# Side-chain swaps in a minibinder against glutathione transferase

The binder covers a patch of a Pseudomonadota glutathione transferase where helix ends and loops from near both ends of the target chain come together. This surface mixes nonpolar side chains, charged groups and exposed backbone.

Target sequence: MTLELISFPLCPYVQRSVITLLHKQVGFKLTHIDLAHKPEWFLALSPMGKVPCLKIGTDTVLFESQVINEYLDETIAPALHPADPLERAQHRAWIAFGSEMIGDQFQMMIAQGEERFTAASRQLFDKLERLEKNMTGNHFFAGQNFSLVDAAYAPLFMRMEILHALRPLPRWEALGKLRRWTALLMELPEVAGSVTADFPERLRNYISEKGSLLLRSV

The starting design, a 63-residue minibinder: MPDFEAMTRKELLELIRQARDEIVEKSGSEDAEEKTAPFYEIIVAVIAWMRENGYDRPGGRRR

Predicted structure:
Amino acid sequence: MTLELISFPLCPYVQRSVITLLHKQVGFKLTHIDLAHKPEWFLALSPMGKVPCLKIGTDTVLFESQVINEYLDETIAPALHPADPLERAQHRAWIAFGSEMIGDQFQMMIAQGEERFTAASRQLFDKLERLEKNMTGNHFFAGQNFSLVDAAYAPLFMRMEILHALRPLPRWEALGKLRRWTALLMELPEVAGSVTADFPERLRNYISEKGSLLLRSV
Amino acid sequence: MPDFEAMTRKELLELIRQARDEIVEKSGSEDAEEKTAPFYEIIVAVIAWMRENGYDRPGGRRR
Repeated sequence: MTLELISFPLCPYVQRSVITLLHKQVGFKLTHIDLAHKPEWFLALSPMGKVPCLKIGTDTVLFESQVINEYLDETIAPALHPADPLERAQHRAWIAFGSEMIGDQFQMMIAQGEERFTAASRQLFDKLERLEKNMTGNHFFAGQNFSLVDAAYAPLFMRMEILHALRPLPRWEALGKLRRWTALLMELPEVAGSVTADFPERLRNYISEKGSLLLRSV
Repeated sequence: MPDFEAMTRKELLELIRQARDEIVEKSGSEDAEEKTAPFYEIIVAVIAWMRENGYDRPGGRRR
């Protein structure tokens, strides 16, 4: 059975699935499209025109990164979600929370002025602080074992470190538990392999083209 | 297949990133599966080797 992920080079949502597939040591095809000029074959396959998509075989398509990762976890061992239904539901809630933060982070990184930046930054860091307060361990999200929550947050945290290097973010610097978790995740080979070697430069160039406040002097 | 025993953690991670670059570059072609397979094999092999040798976590090699 052929697995194909369809997205674009900077997509944090498809990166969740790349991390998951690499962790499970499963082969897949990754196809990038130009979101500004979506090809006809893609629109025929995905009428909603959204990425990421997982194509399974010749004509079956799943969308939504969380749904894609749930499917991958249910069909490919070893399971990364906890077996207990309540724990699993709690993990799903934190993954959905992380999806909201990816949106906030996007708005913060492309914000051209102080007002928009402050609003997006506040949304993002208020949520990050709630996550920090909930962290109980000093390893992966749920202890010693890698989980779908870890795969879901690694793209957000990878970008956070890149943005922080471009312009120091005091509220990120203050989140010691999340920064330790980030350092752990960034050392994983499946996370390192989830992006191209030039990913930090690609992200910087993208937000520069958007007029990002993060790249302005003063 | 490179000699992983002779490589540092940094070099292993860089090898993975470079294989990822090749996969992205070649994924748009009509024979993409054939052209990308060797690079997926490299990534899988590096991950397997790093797990066996304790490099899949911060703190590096176990000795």

Every structure here is a model, and every binding outcome is predicted from such models rather than measured. Each trial makes one swap in the working design, the best binder so far.

## Trial 1: I47Q

What happens when Ile47, in the binder's second helix, becomes glutamine?

Result: The swap is expected to reduce affinity. Ile47 rests against target Leu22, Pro189 and Glu190. The variant cannot be placed reliably, so a poor match between the polar amide and this largely nonpolar spot is only an inference. Ile47 stays.

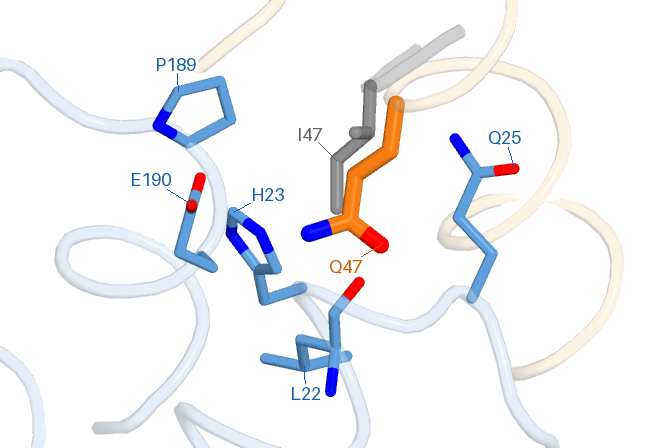
I47Q, with the old side chain in gray, the new one in orange, and target residues including Leu22, Pro189 and Glu190 in blue. The close-ups each come from a single predicted structure, whose polar contacts are dashed; the discussion ignores those that don't recur across predictions.

## Trial 2: R20H

How does histidine compare with Arg20 in the binder's first helix?

Result: Predicted affinity is about the same. Arg20 hydrogen-bonds to the backbone of target Gly193 and Ser194. Histidine keeps the Gly193 bond, still lies against Ser194 and Val195, and adds contact with Thr196, which may offset the lost bond. Arg20 stays.

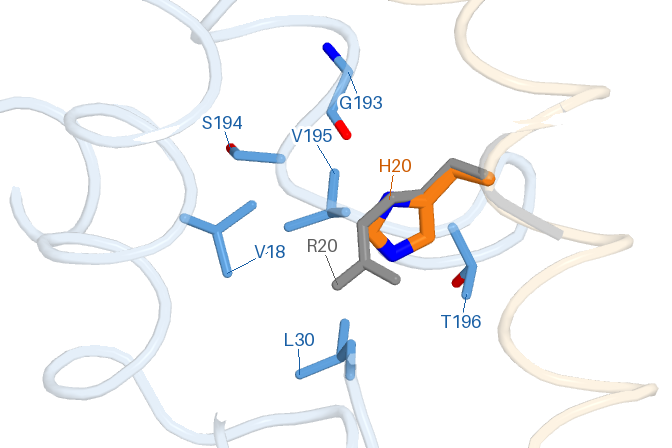
R20H beside target Gly193, Ser194, Val195 and Thr196.

## Trial 3: S27Y

What follows from replacing the binder's small first-helix Ser27 with tyrosine?

Result: The complex is predicted to be about as stable as before. A hydrogen bond to the backbone of target Leu30 gives way to packing against Thr31 and His32, apparently an even trade. Ser27 is retained.

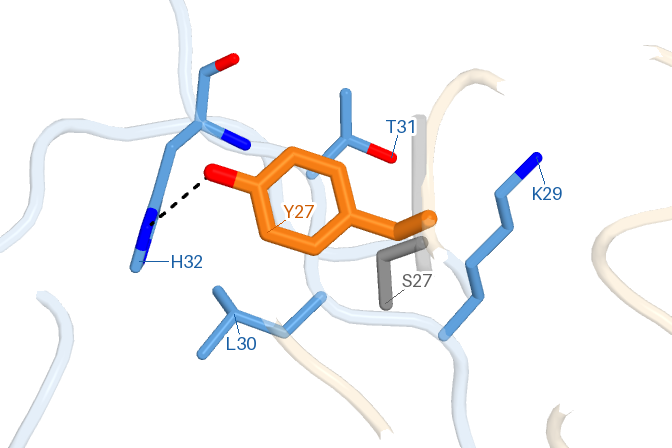
S27Y beside target Leu30, Thr31 and His32.

## Trial 4: R57Y

What does tyrosine do in place of Arg57, in a binder loop?

Result: It is predicted to destabilize the complex. Arg57 only grazes target His139, and the variant's modelled placement is uncertain, so the contacts do not explain the loss. Arg57 stays.

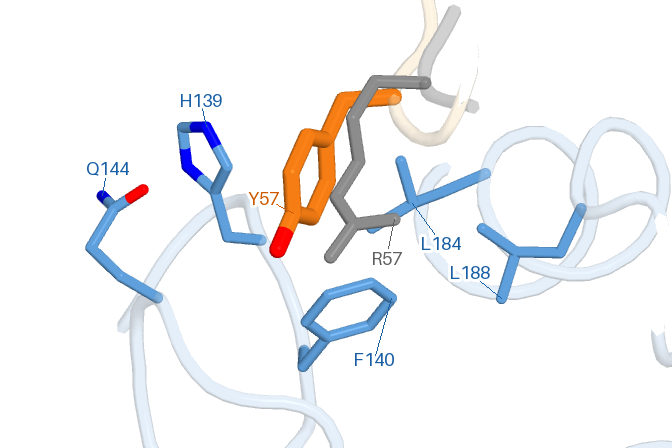
R57Y near target His139, Phe140 and Leu184.

## Trial 5: V44F

How does the binder fare with phenylalanine for Val44 in its second helix?

Result: The swap is expected to enhance affinity greatly. Valine touches only target Gln25, whereas the ring spreads across Leu22, Gln25, Val26 and Gly27, probably burying more surface. Among other shifts, binder Tyr40 gains contact with target Gly27, and binder Arg9 loses its hydrogen bond to the backbone of target Glu187. Phe44 enters the working design.

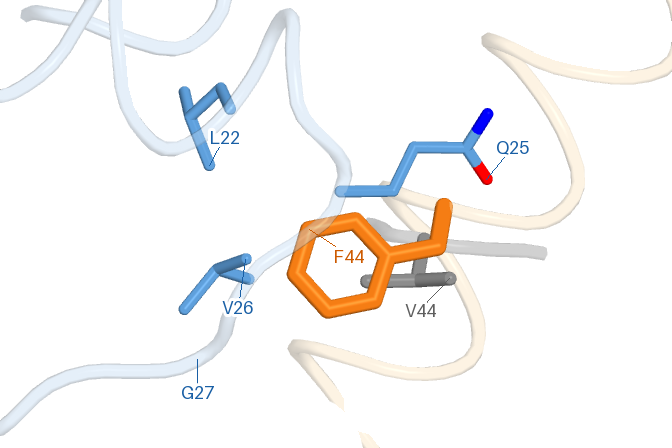
V44F beside target Leu22, Gln25, Val26 and Gly27.

## Trial 6: L13K

What if Leu13, in the binder's first helix, becomes a positively charged lysine?

Result: Reduced affinity is expected. Leucine lies against target Glu187, Pro189 and Ala192. Lysine forms a salt bridge with Glu187 and keeps Ala192 but leaves Pro189, suggesting that the charge pair does not repay the lost nonpolar packing. Leu13 stays.

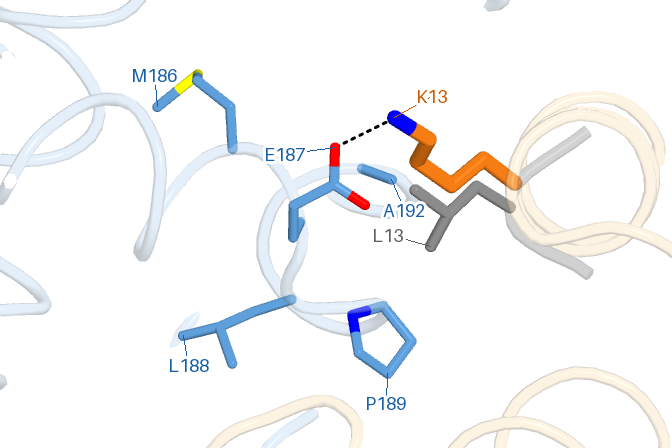
L13K beside target Glu187, Pro189 and Ala192.

## Trial 7: F44L

How does leucine compare with the binder's Phe44?

Result: It is predicted to destabilize the complex severely. Leucine still meets target Leu22 and Gln25, and its backbone hydrogen-bonds to Gln25, but it misses Val26 and Gly27. Nonpolar character alone seems insufficient without the ring's breadth. Phe44 remains.

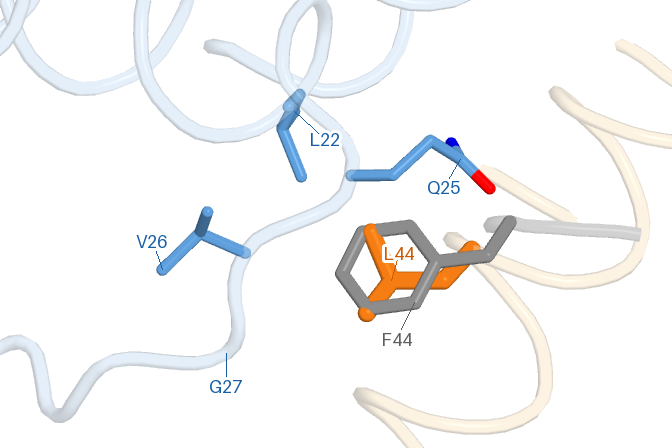
F44L beside target Leu22, Gln25, Val26 and Gly27.

## Trial 8: L13E

What is the effect of a negatively charged glutamate in place of binder Leu13?

Result: A large reduction in affinity is expected. Glutamate keeps contact with target Ala192 but not Glu187 or Pro189, and the salt bridge from binder Arg9 to target Glu187 disappears. Repulsion from Glu187 plausibly compounds the lost packing, which would explain why this costs more than lysine. Leu13 stays.

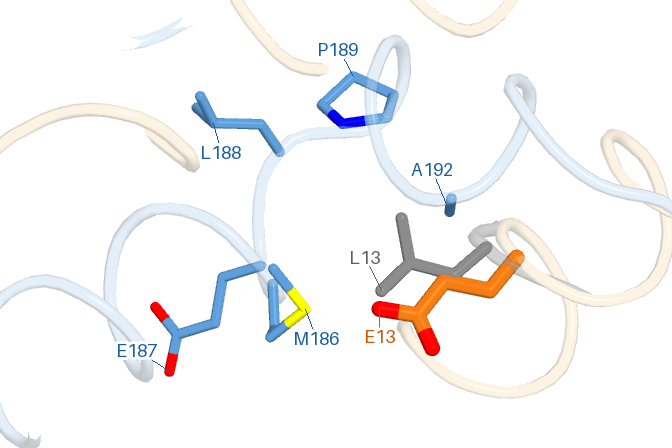
L13E beside target Glu187, Pro189 and Ala192.

## Trial 9: R51H

What happens when histidine replaces Arg51 in the binder's second helix?

Result: The swap is predicted to destabilize the complex. Arginine hydrogen-bonds to the backbone and side chain of target His23 and forms a salt bridge with Glu190. Histidine still touches His23 and hydrogen-bonds to Glu190, probably a weaker substitute for that network. Arg51 is kept.

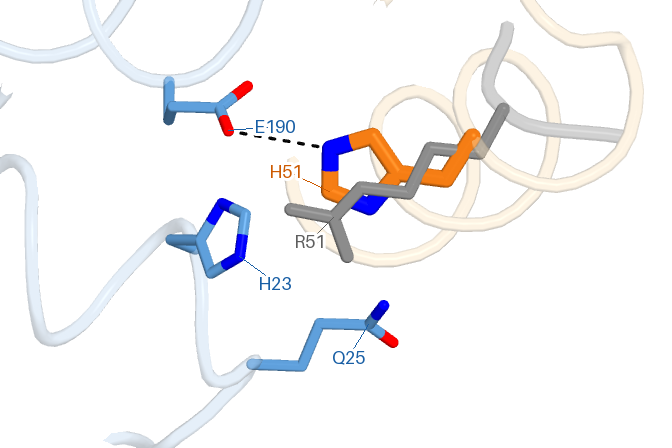
R51H beside target His23, Gln25 and Glu190.

## Trial 10: F44S

How does a small, polar serine perform in place of binder Phe44?

Result: Serine is expected to reduce affinity sharply. It hydrogen-bonds to target Gln25 through both backbone and side chain, but all the ring's packing is gone. Such bonds compete with water and likely recover little of the loss. Phe44 stays.

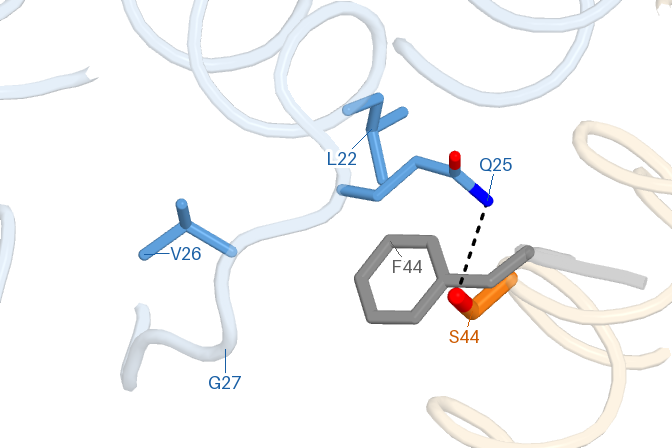
F44S beside target Leu22, Gln25, Val26 and Gly27.

## Trial 11: R57L

What does leucine do in place of the binder's loop residue Arg57?

Result: Expected affinity is essentially unchanged. Both side chains merely brush target His139, so the positive charge appears dispensable. The working design keeps Arg57.

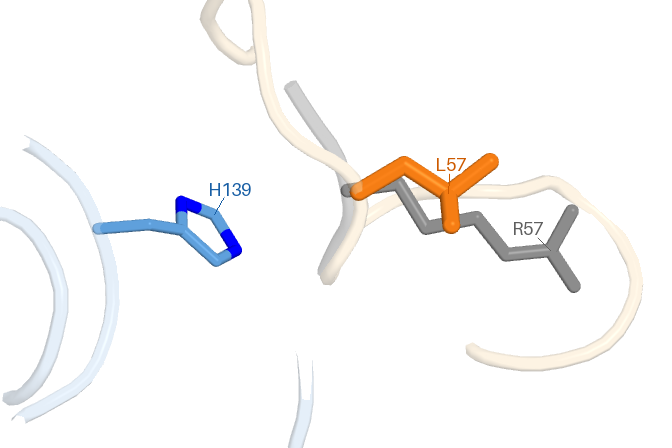
R57L near target His139.

## Trial 12: I47K

What follows when binder Ile47 becomes lysine?

Result: Strong destabilization of the complex is predicted. Isoleucine fits against target Leu22, Pro189 and Glu190, while the lysine variant yields no dependable arrangement. Taken with the glutamine trial, this suggests a need for nonpolar packing despite the nearby negative charge. Ile47 stays.

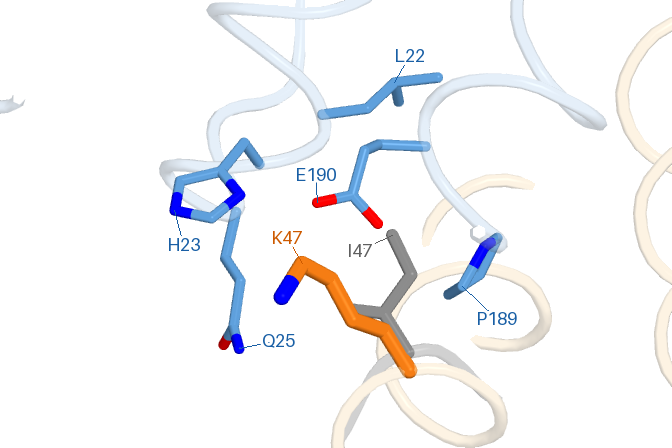
I47K near target Leu22, Pro189 and Glu190.

## Trial 13: R51T

How does threonine compare with binder Arg51?

Result: It is expected to reduce affinity. Threonine makes no lasting contact with the target, presumably being too short to reach His23 and Glu190 as arginine does. Arg51 remains.

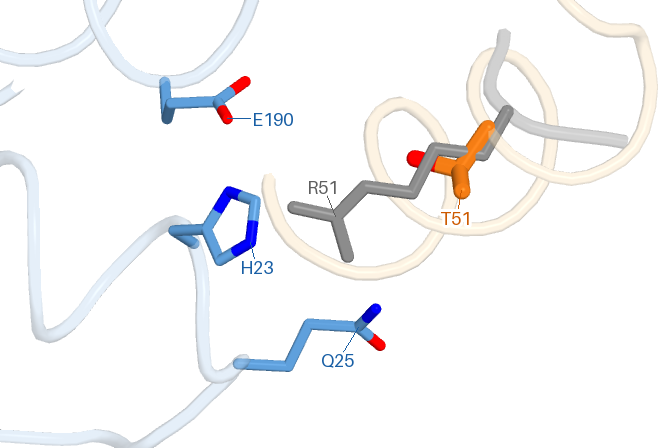
R51T near target His23, Gln25 and Glu190.

## Trial 14: L13A

What if binder Leu13 is shortened to alanine?

Result: The swap is predicted to destabilize the complex. Alanine loses target Glu187 and Pro189 and scarcely reaches Ala192. Since no charge is introduced, leucine's packing itself appears to matter. Leu13 stays.

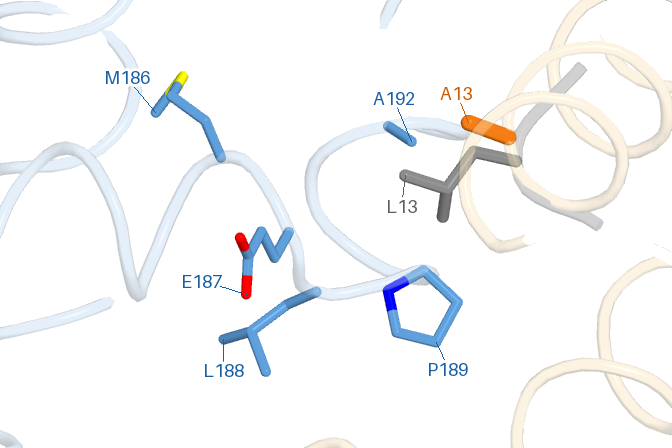
L13A near target Glu187, Pro189 and Ala192.

## Trial 15: R51N

What is the effect of asparagine in place of binder Arg51?

Result: A reduction in affinity is expected. Asparagine just skims target Gln25 and makes none of arginine's bonds to His23 or Glu190. Hydrogen-bonding groups seem of little use here without sufficient reach. Arg51 is retained.

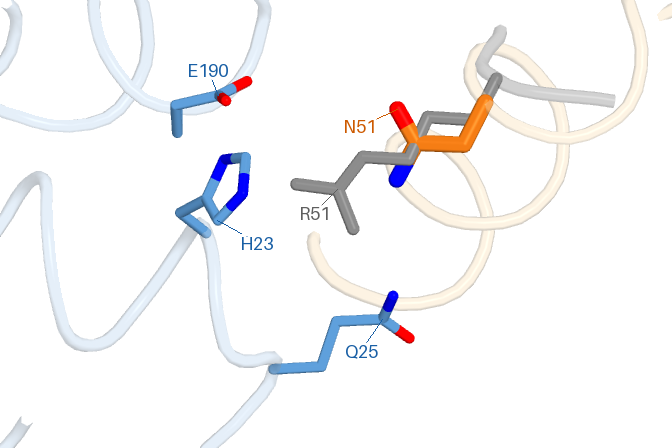
R51N near target His23, Gln25 and Glu190.

## Trial 16: F44K

How does a long, flexible lysine fare in place of binder Phe44?

Result: Lysine is predicted to destabilize the complex greatly. It lies against target Gln25 and bonds to it through its own backbone, but loses Leu22, Val26 and Gly27. Length apparently cannot replace a flat nonpolar face. Phe44 stays.

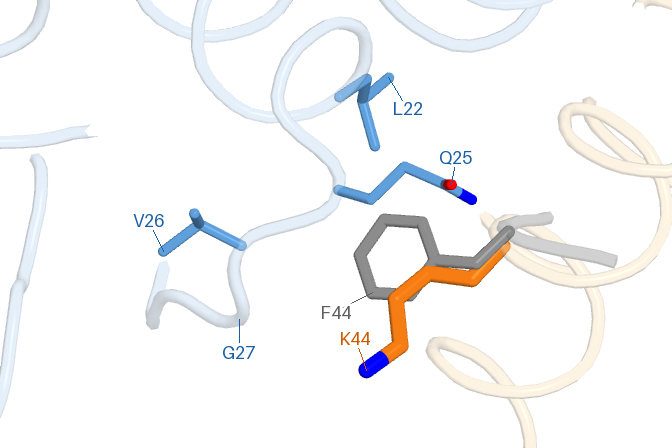
F44K beside target Leu22, Gln25, Val26 and Gly27.

## Trial 17: F44N

What happens when binder Phe44 becomes asparagine?

Result: This swap is expected to reduce affinity. Of the ring's target partners only Gln25 remains, held by packing and a hydrogen bond from the binder's backbone. The contacts do not explain why asparagine costs less than leucine, serine or lysine. Phe44 is kept.

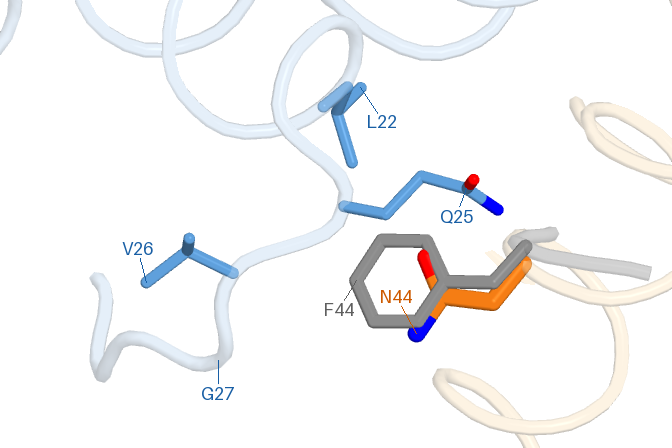
F44N beside target Leu22, Gln25, Val26 and Gly27.

## Trial 18: I16T

What does threonine do in place of Ile16 in the binder's first helix?

Result: It is predicted to stabilize the complex. Both side chains rest on target Pro189, so the direct contact does not explain the gain. Elsewhere, binder Tyr40 now meets target Leu22, and binder Val46 meets target Pro189. The smaller residue may let the second helix settle closer. Thr16 joins the working design.

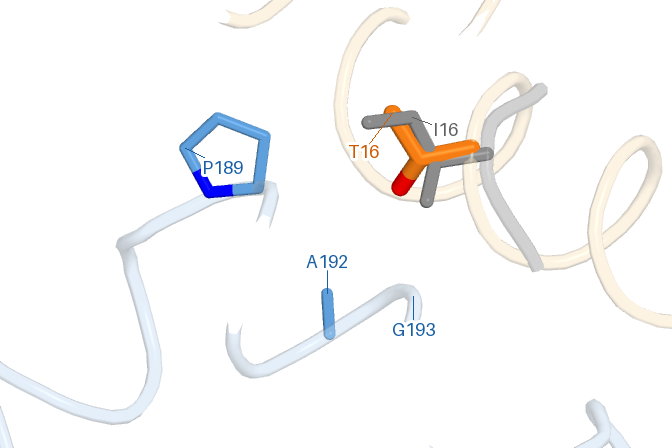
I16T beside target Pro189, Ala192 and Gly193.

## The final design: V44F+I16T

The best design of the series carries V44F+I16T, which together are expected to enhance affinity greatly over the start.

Final sequence: MPDFEAMTRKELLELTRQARDEIVEKSGSEDAEEKTAPFYEIIFAVIAWMRENGYDRPGGRRR

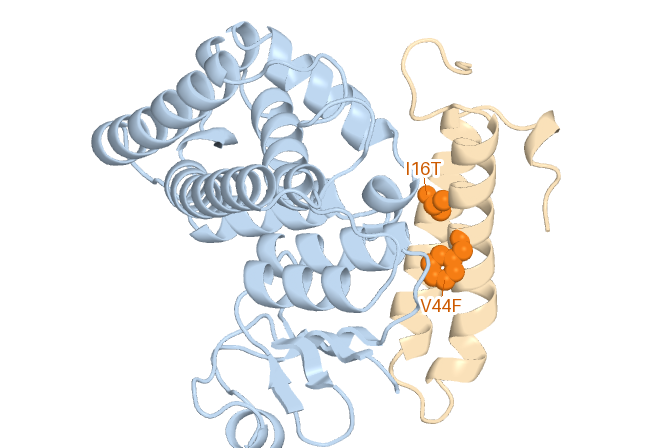
The whole final complex, with the target in pale blue, the binder in pale orange and the V44F+I16T side chains as orange spheres.

## What this target wants from a binder

The predictions favor nonpolar cover over target Leu22 and Pro189. At binder position 44 that means phenylalanine, whose ring spans target Leu22 and Gln25 through Gly27. Binder Ile47 bridges target Leu22 and Pro189, while binder Leu13 covers target Pro189 and Ala192. At binder position 16, also against Pro189, the smaller threonine is preferred to isoleucine.

Among polar contacts, the models favor a long, positively charged arginine at binder position 51, linking target His23 and Glu190. Other binder positions look more permissive: histidine at 20, tyrosine at 27 and leucine at 57 each leave predicted affinity about level.

The predictions argue against shortening binder Arg51 or Leu13, removing the ring at 44, placing glutamine or lysine at 47, or putting tyrosine at 57. They also disfavor charge at binder position 13, especially a negative one beside target Glu187. At binder positions 13 and 44, no new salt bridge or hydrogen bond in these models makes up for lost packing.